Q: What is the target, and where does the binder sit on it?

Target sequence: MAKPWFVYILHCSDDSLYTGITTNIERRLLEHNQGGVKSAKYTRNRLPVKMVHHEQCQCRSSATKREMAIKKLTKKKKLQLIAAS

Starting binder: QVQLQESGGGLVQPGSSLRLSCAASGFTSKHIYMHWVRQAPGKGPEWVSSIIWNAGITNYATSVKGRFSISRDNPSKTLYLQMNSLRPEDSAVYYCAAEEFVVASGRLRTKHYRGQGTQVTVSS

Predicted structure:
Amino acid sequence: MAKPWFVYILHCSDDSLYTGITTNIERRLLEHNQGGVKSAKYTRNRLPVKMVHHEQCQCRSSATKREMAIKKLTKKKKLQLIAAS
Amino acid sequence: QVQLQESGGGLVQPGSSLRLSCAASGFTSKHIYMHWVRQAPGKGPEWVSSIIWNAGITNYATSVKGRFSISRDNPSKTLYLQMNSLRPEDSAVYYCAAEEFVVASGRLRTKHYRGQGTQVTVSS
Repeated sequence: MAKPWFVYILHCSDDSLYTGITTNIERRLLEHNQGGVKSAKYTRNRLPVKMVHHEQCQCRSSATKREMAIKKLTKKKKLQLIAAS
Repeated sequence: QVQLQESGGGLVQPGSSLRLSCAASGFTSKHIYMHWVRQAPGKGPEWVSSIIWNAGITNYATSVKGRFSISRDNPSKTLYLQMNSLRPEDSAVYYCAAEEFVVASGRLRTKHYRGQGTQVTVSS
């Protein structure tokens, strides 16, 4: 069985928002906050990070498309998405 | 106003189980992390477990993983901590805590709350 894909938004310590995808939200949040080789360069210097949005997607391709769409939003629009969810 | 009220603590023998409850009310946002934090006398606070309200995603300190389980009951608006296989080193005041994420003024603001705590003592 294929694992589910998620797109998520993290709130960083500098008040910025980071968007990513994963098959396991719990694991990925831990990896980001550990700050090691499995984390992301962007979040490593902006810890701690908090997950403030997630969506389950049908597959990796749809998660990637959704990630790209969210990354194109202004911060204001990302905050609106977060408030609505 | 947000209120957090813990209950269910007590004096138990090693190997016993306890279930802590935290009655929660007053949040204005759906984006809530809830936590259990414990503090033994003379020590700093130690994070125990968290749940992301809307995701149902849980996380645990390594010292309690496999023994403790965090959960939430939506109808009663209650957070739980099921503590199994209790050890003397689990003795502490256990606090229910929350982070409420509120979108305001072009920012994501975090409001922090903590209850009064409930004492857990594990002793022969």

A: The target is a GIY-YIG domain-containing protein. The binder, a nanobody, lies across target strand residues including His11, Asp15 and Lys50 to Val52, and reaches helices at Ile25, Glu26, Leu79, Ile82 and Ala83. Every structure and binding outcome here is a computed prediction, with nothing measured experimentally. Numbering runs sequentially along each chain rather than following an antibody scheme.

Q: The starting binder is our reference. Its Tyr33, in CDR1, rests against target Lys50 and Met51 and hydrogen-bonds to the Met51 backbone, while Glu99, in CDR3, forms a salt bridge with Lys50. Could p.Tyr33Met+p.Glu99Trp cost the binder some grip?

A: Yes, the predicted grip loosens greatly, and the variant cannot be placed reliably. Methionine lacks tyrosine's hydroxyl and tryptophan lacks glutamate's charge, so either loss could be responsible.

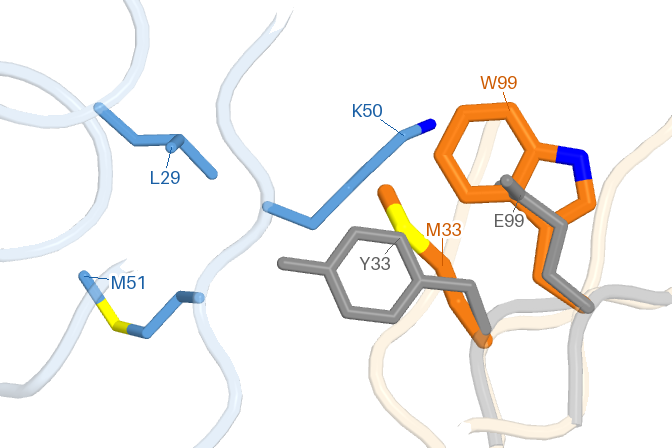
Close-up of p.Tyr33Met+p.Glu99Trp laid onto the reference pose, with old side chains gray, new ones orange, and target Leu29, Lys50 and Met51 blue. Only one of the repeated predictions is pictured each time, with dashes for its possible hydrogen bonds; the discussion ignores those that don't recur across predictions.

Q: Binder Ile52, in CDR2, grazes target Leu29 and Met51, and Val103, in CDR3, sits against target Leu79 and Ala83. Give a verdict on p.Ile52Leu+p.Val103Tyr: tighter, looser or the same?

A: Looser, by prediction, with no dependable pose. Tyrosine may be too bulky beside the target helix, though its effect cannot be separated from that of the leucine.

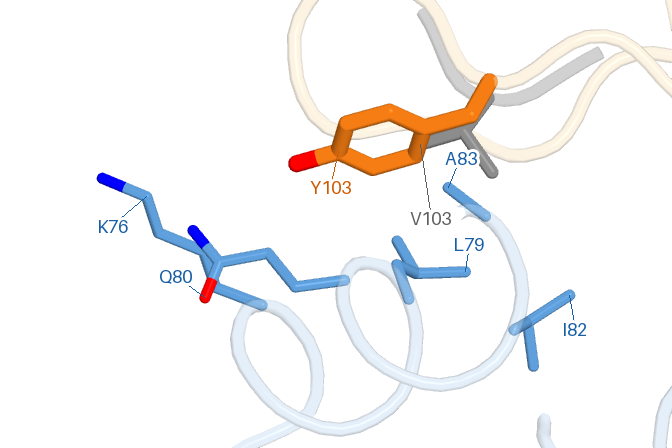
The p.Val103Tyr mutation beside target Leu79, Ile82 and Ala83.

Q: Binder Lys30, in CDR1, brushes target Ser85, and Phe101, in CDR3, lies against target Lys50 and Val52. Explain what p.Lys30Asn+p.Phe101Ile does to binding.

A: It leaves predicted binding about unchanged, so the reference stays. Both new residues keep the old contacts, while binder His31 gains contact with target Val52, and binder Leu108 with target Ile82. Isoleucine seems a passable hydrophobic substitute in this setting.

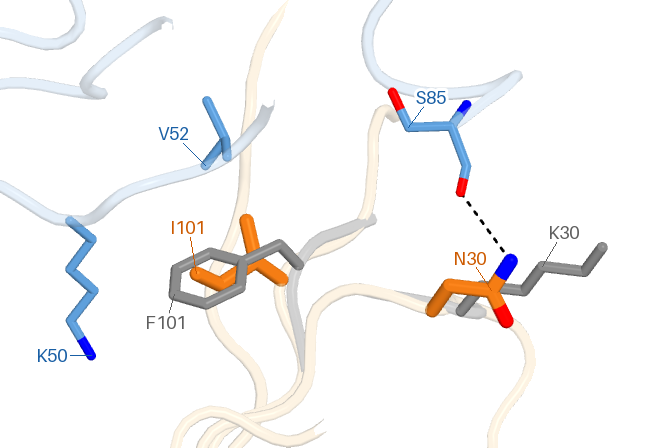
The p.Lys30Asn+p.Phe101Ile mutations with target Lys50, Val52 and Ser85.

Q: Binder Arg107, in CDR3, leans on target Asp15 and forms a salt bridge with it, while Ile52 skims target Leu29 and Met51. How would p.Ile52Glu+p.Arg107Lys change engagement?

A: It weakens modelled engagement and leaves the pose uncertain. A charged glutamate may be unwelcome beside those hydrophobic target residues, or lysine may replace arginine poorly. This variant alone cannot say which.

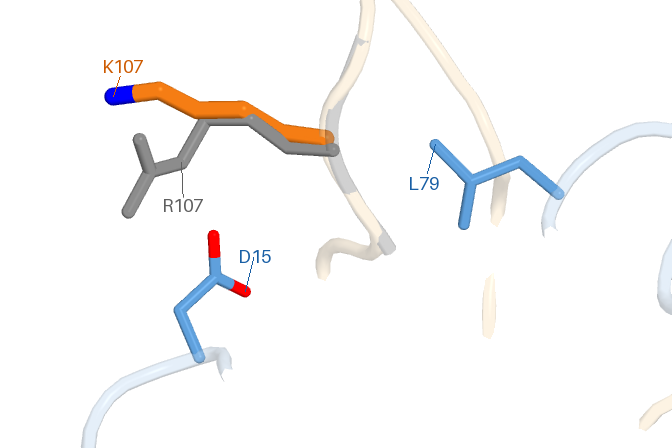
The p.Arg107Lys mutation near target Asp15 and Leu79.

Q: Binder Tyr33 bonds to the target's Met51 backbone, and Val103 meets target Leu79 and Ala83. Does p.Tyr33Arg+p.Val103Thr make a better or a worse binder?

A: A far worse binder is predicted, with no trustworthy placement. Arginine would bring positive charge near target Lys50, and threonine would put a hydroxyl on a hydrophobic patch. Both are plausible costs.

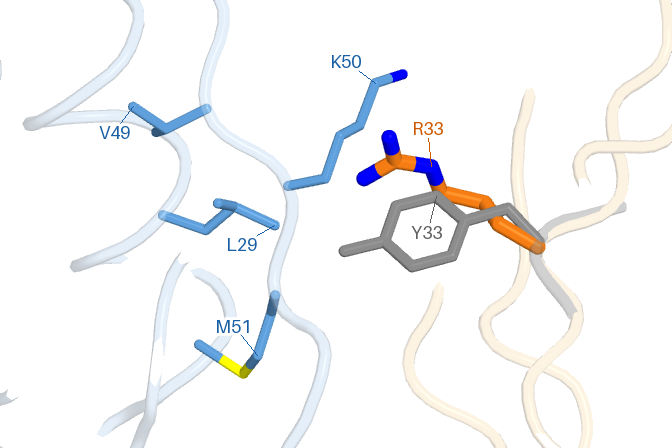
The p.Tyr33Arg mutation laid onto the reference pose, with target Leu29, Val49, Lys50 and Met51.

Q: Binder Glu99 pairs with target Lys50, and Val103 touches target Leu79 and Ala83. Could p.Glu99Asp+p.Val103Leu loosen the grip?

A: Yes, the computed grip loosens, and the new contacts are unresolved. Both mutations preserve chemical character, which suggests that geometry matters: aspartate has less reach than glutamate, and leucine needs more room than valine.

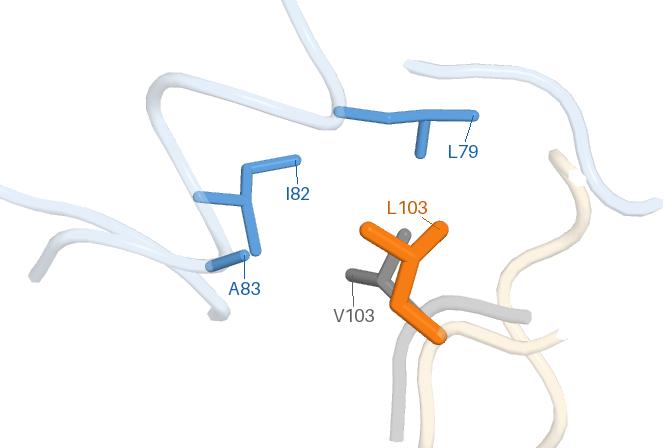
The p.Val103Leu mutation with target Leu79, Ile82 and Ala83.

Q: What is the verdict on p.Arg107Lys alone, which replaces the binder's salt-bridge partner for target Asp15?

A: About the same predicted binding, and the reference stands. Lys107 only grazes target Asp15 and Leu79, so the salt bridge appears dispensable here. That points to p.Ile52Glu as the likelier cause of the earlier pair's decline.

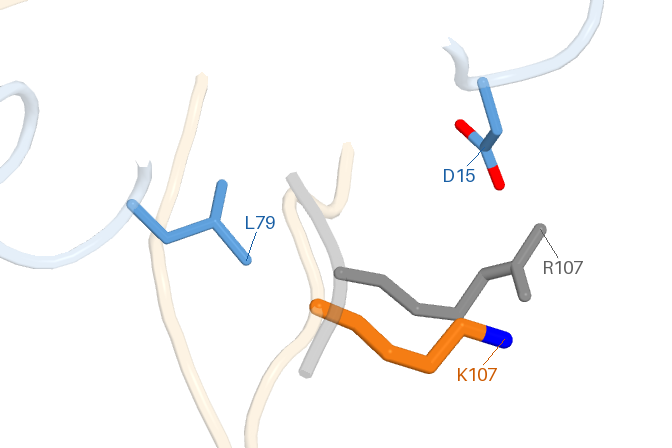
The p.Arg107Lys mutation with target Asp15 and Leu79.

Q: Explain what p.Val103Phe does, given that the binder's valine rests on target Leu79 and Ala83.

A: It impairs predicted binding, and no reliable pose emerges. Phenylalanine is also hydrophobic, so the size or shape of its ring is the probable trouble.

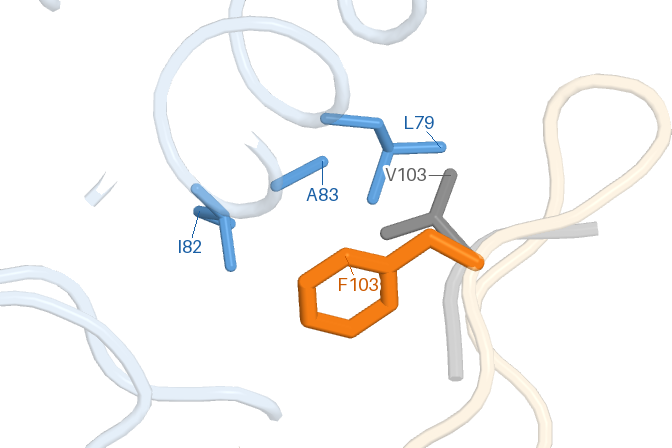
The p.Val103Phe mutation beside target Leu79, Ile82 and Ala83.

Q: Binder Leu108, in CDR3, contacts target His11, Val52 and Leu79. How would p.Leu108Val change engagement?

A: It strengthens predicted engagement, and this variant becomes the reference. Of those contacts Val108 keeps only His11, but it adds a backbone hydrogen bond to target Asp15, and binder Val103 now reaches target Ile82. The shorter side chain may let the loop settle more favorably.

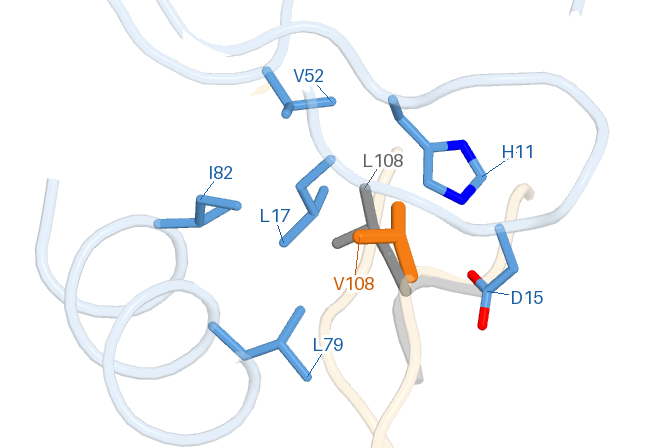
The p.Leu108Val mutation among target His11, Asp15, Val52, Leu79 and Ile82.

Q: With Val108 carried forward, binder Phe101 still lies against target Lys50 and Val52. Is the binder better or worse with p.Phe101Ile?

A: Worse, as modelled. Ile101 keeps those contacts, but the backbone hydrogen bond between binder Val108 and target Asp15 disappears. Isoleucine is tolerated alongside Asn30 and Leu108, so the ring may matter particularly for the loop's arrangement with Val108.

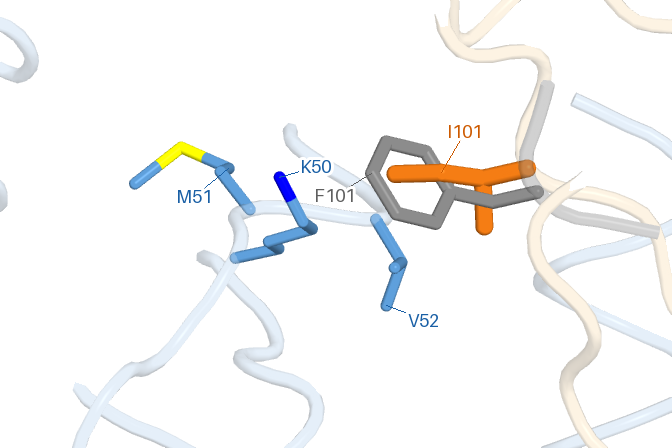
The p.Phe101Ile mutation with target Lys50, Met51 and Val52.

Q: In this reference, binder Tyr33 rests on target Lys50 and bonds to the Met51 backbone. Could p.Tyr33Met by itself cost grip?

A: Yes, the predicted grip loosens sharply, leaving no dependable pose. With Glu99 intact, the loss traces to replacing the tyrosine, probably because methionine supplies neither its flat ring nor its hydrogen-bonding hydroxyl.

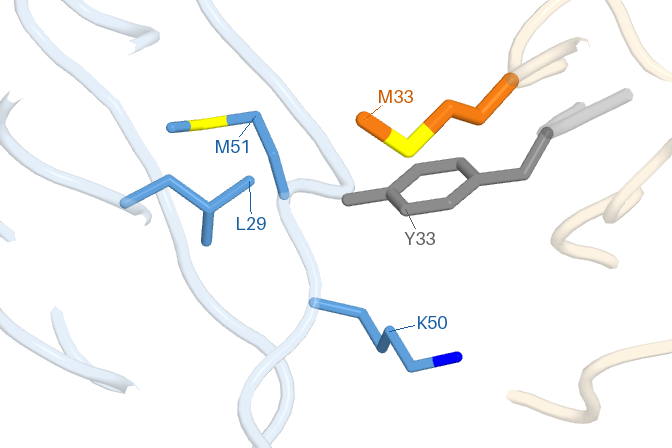
The p.Tyr33Met mutation near target Leu29, Lys50 and Met51.

Q: Binder Val103 now touches target Leu79, Ile82 and Ala83. Give a verdict on p.Val103Phe in the Val108 background.

A: Looser, according to the prediction. Phe103 contacts target Val52, Ile82 and Ala83 but leaves Leu79. Binder His31 loses a hydrogen bond to target Ser85, and Arg107 its salt bridge to target Asp15, suggesting that fitting the ring disturbs the wider interface.

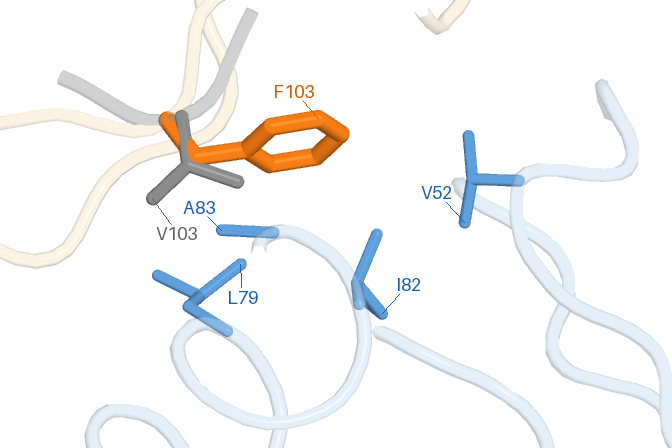
The p.Val103Phe mutation with target Val52, Leu79, Ile82 and Ala83.

Q: Binder Ile57, in CDR2, nestles against target Ile25 and Glu26. What does p.Ile57Arg do to binding?

A: It severely impairs predicted binding, and the binder's placement becomes uncertain. Arginine could in principle pair with Glu26, but hydrophobic contact with this helix seems to be worth more.

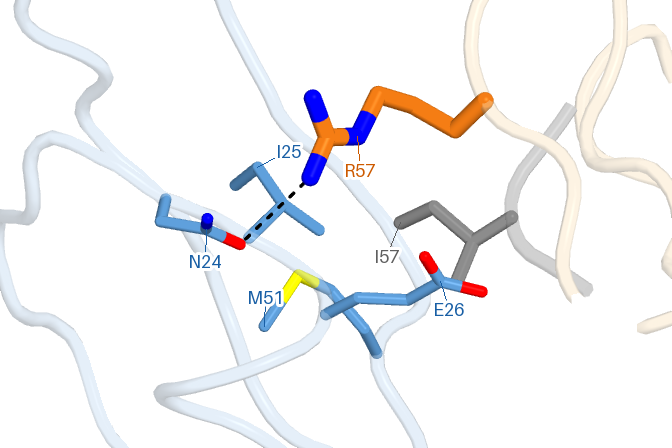
The p.Ile57Arg mutation beside target Asn24, Ile25, Glu26 and Met51.

Q: Binder Gly106, in CDR3, makes only glancing contact with target Lys75 and Leu79. How would p.Gly106Phe affect engagement?

A: It weakens computed engagement. Phe106 gains a backbone hydrogen bond to target Lys75, while binder Arg107 loses its salt bridge to target Asp15. That bridge looks dispensable in the lysine variant, so the contacts do not fully explain this result. The loop may need glycine's flexibility.

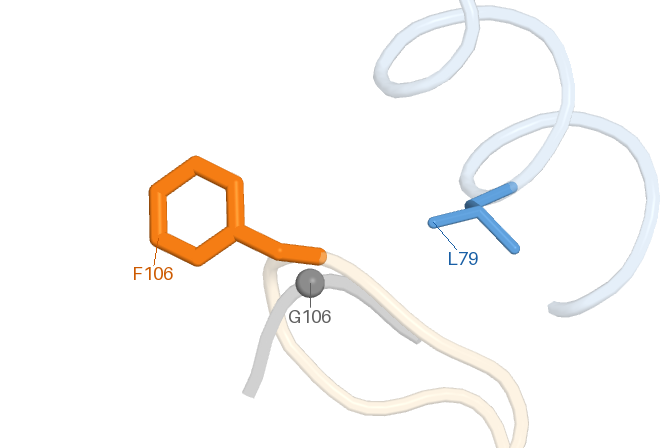
The p.Gly106Phe mutation near target Leu79.

Q: Binder His31, in CDR1, lies against target Val52 and Ile82, hydrogen-bonding to their backbones and to Ser85. Binder Asn54, in CDR2, brushes target His54. Does p.His31Gln+p.Asn54Ser give a better or a worse binder?

A: A far better binder is predicted, and it becomes the reference. Gln31 keeps only the contact and hydrogen bond with target Val52, and Ser54 still just brushes target His54. These contacts do not explain the gain. Flexible glutamine may suit the strand better, but neither mutation can be credited alone.

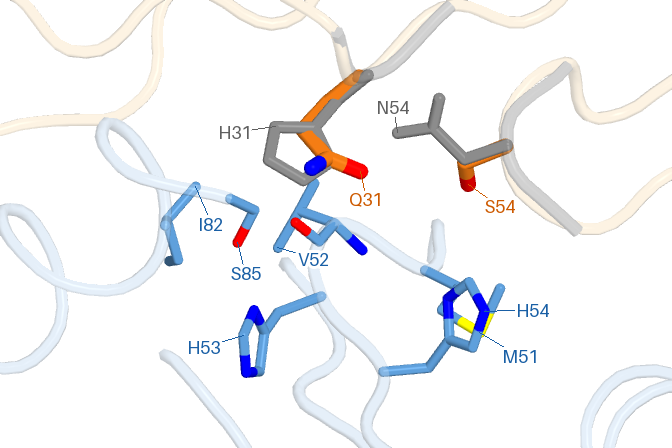
The p.His31Gln+p.Asn54Ser mutations with target Val52, His54, Ile82 and Ser85.

Q: In that reference, binder Lys30 rests on target Ser85, and Phe101 on target Lys50 and Val52. Could p.Lys30Asn+p.Phe101Leu cost some grip?

A: Yes, the modelled grip loosens. Asn30 stays against target Ser85 and adds a hydrogen bond to its backbone, but Leu101 touches only Lys50, giving up Val52. Loss of the ring is a plausible cause, in line with p.Phe101Ile alone, though the two mutations are not separated here.

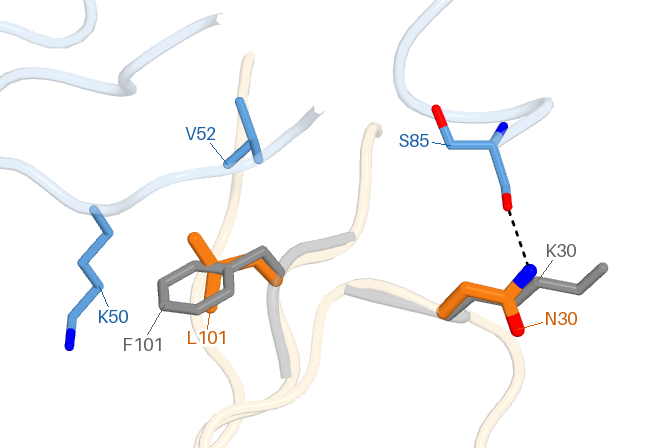
The p.Lys30Asn+p.Phe101Leu mutations with target Lys50, Val52 and Ser85.

Q: Which variant ranks best overall?

A: The one carrying p.His31Gln+p.Asn54Ser+p.Leu108Val. It is predicted to bind far better than the start, with moderate confidence in the modelled interface.

Its sequence: QVQLQESGGGLVQPGSSLRLSCAASGFTSKQIYMHWVRQAPGKGPEWVSSIIWSAGITNYATSVKGRFSISRDNPSKTLYLQMNSLRPEDSAVYYCAAEEFVVASGRVRTKHYRGQGTQVTVSS

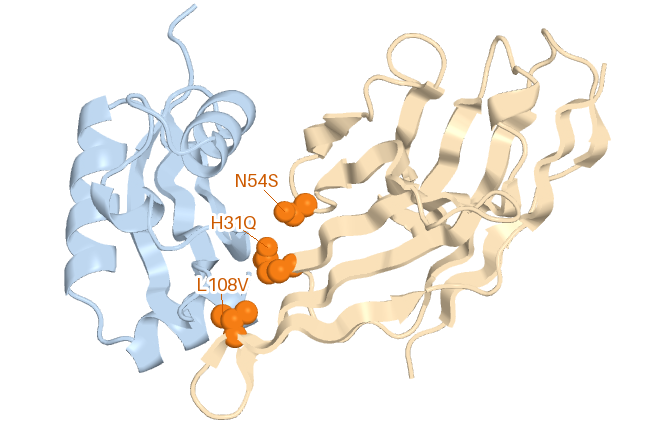
The whole complex, with the target pale blue, the binder pale orange, and the side chains changed by p.His31Gln+p.Asn54Ser+p.Leu108Val as orange spheres.

Q: What does this target want from a binder?

A: The predictions favor hydrogen bonds to the backbone of a target strand, from binder Tyr33 to Met51 and from Gln31 to Val52, although glutamine's benefit is seen only together with Ser54. Nearby they favor aromatic Phe101 over target Lys50 and Val52. Acidic Glu99 pairs with that lysine, but it is never changed alone, so its importance is less certain.

Around this center they favor aliphatic side chains of modest size: binder Ile57 on target Ile25 and Glu26, Ile52 on target Met51, Val103 on target Leu79, Ile82 and Ala83, and valine rather than leucine at 108, by target His11. Binder position 107, facing target Asp15, accepts arginine or lysine, at least in the starting background.

They disfavor replacing binder Tyr33, putting bulky rings at 103 or 106, shrinking Phe101 once Val108 is present, and introducing arginine at 57 or, probably, glutamate at 52. Across these predictions, a good fit appears to matter more than added contacts.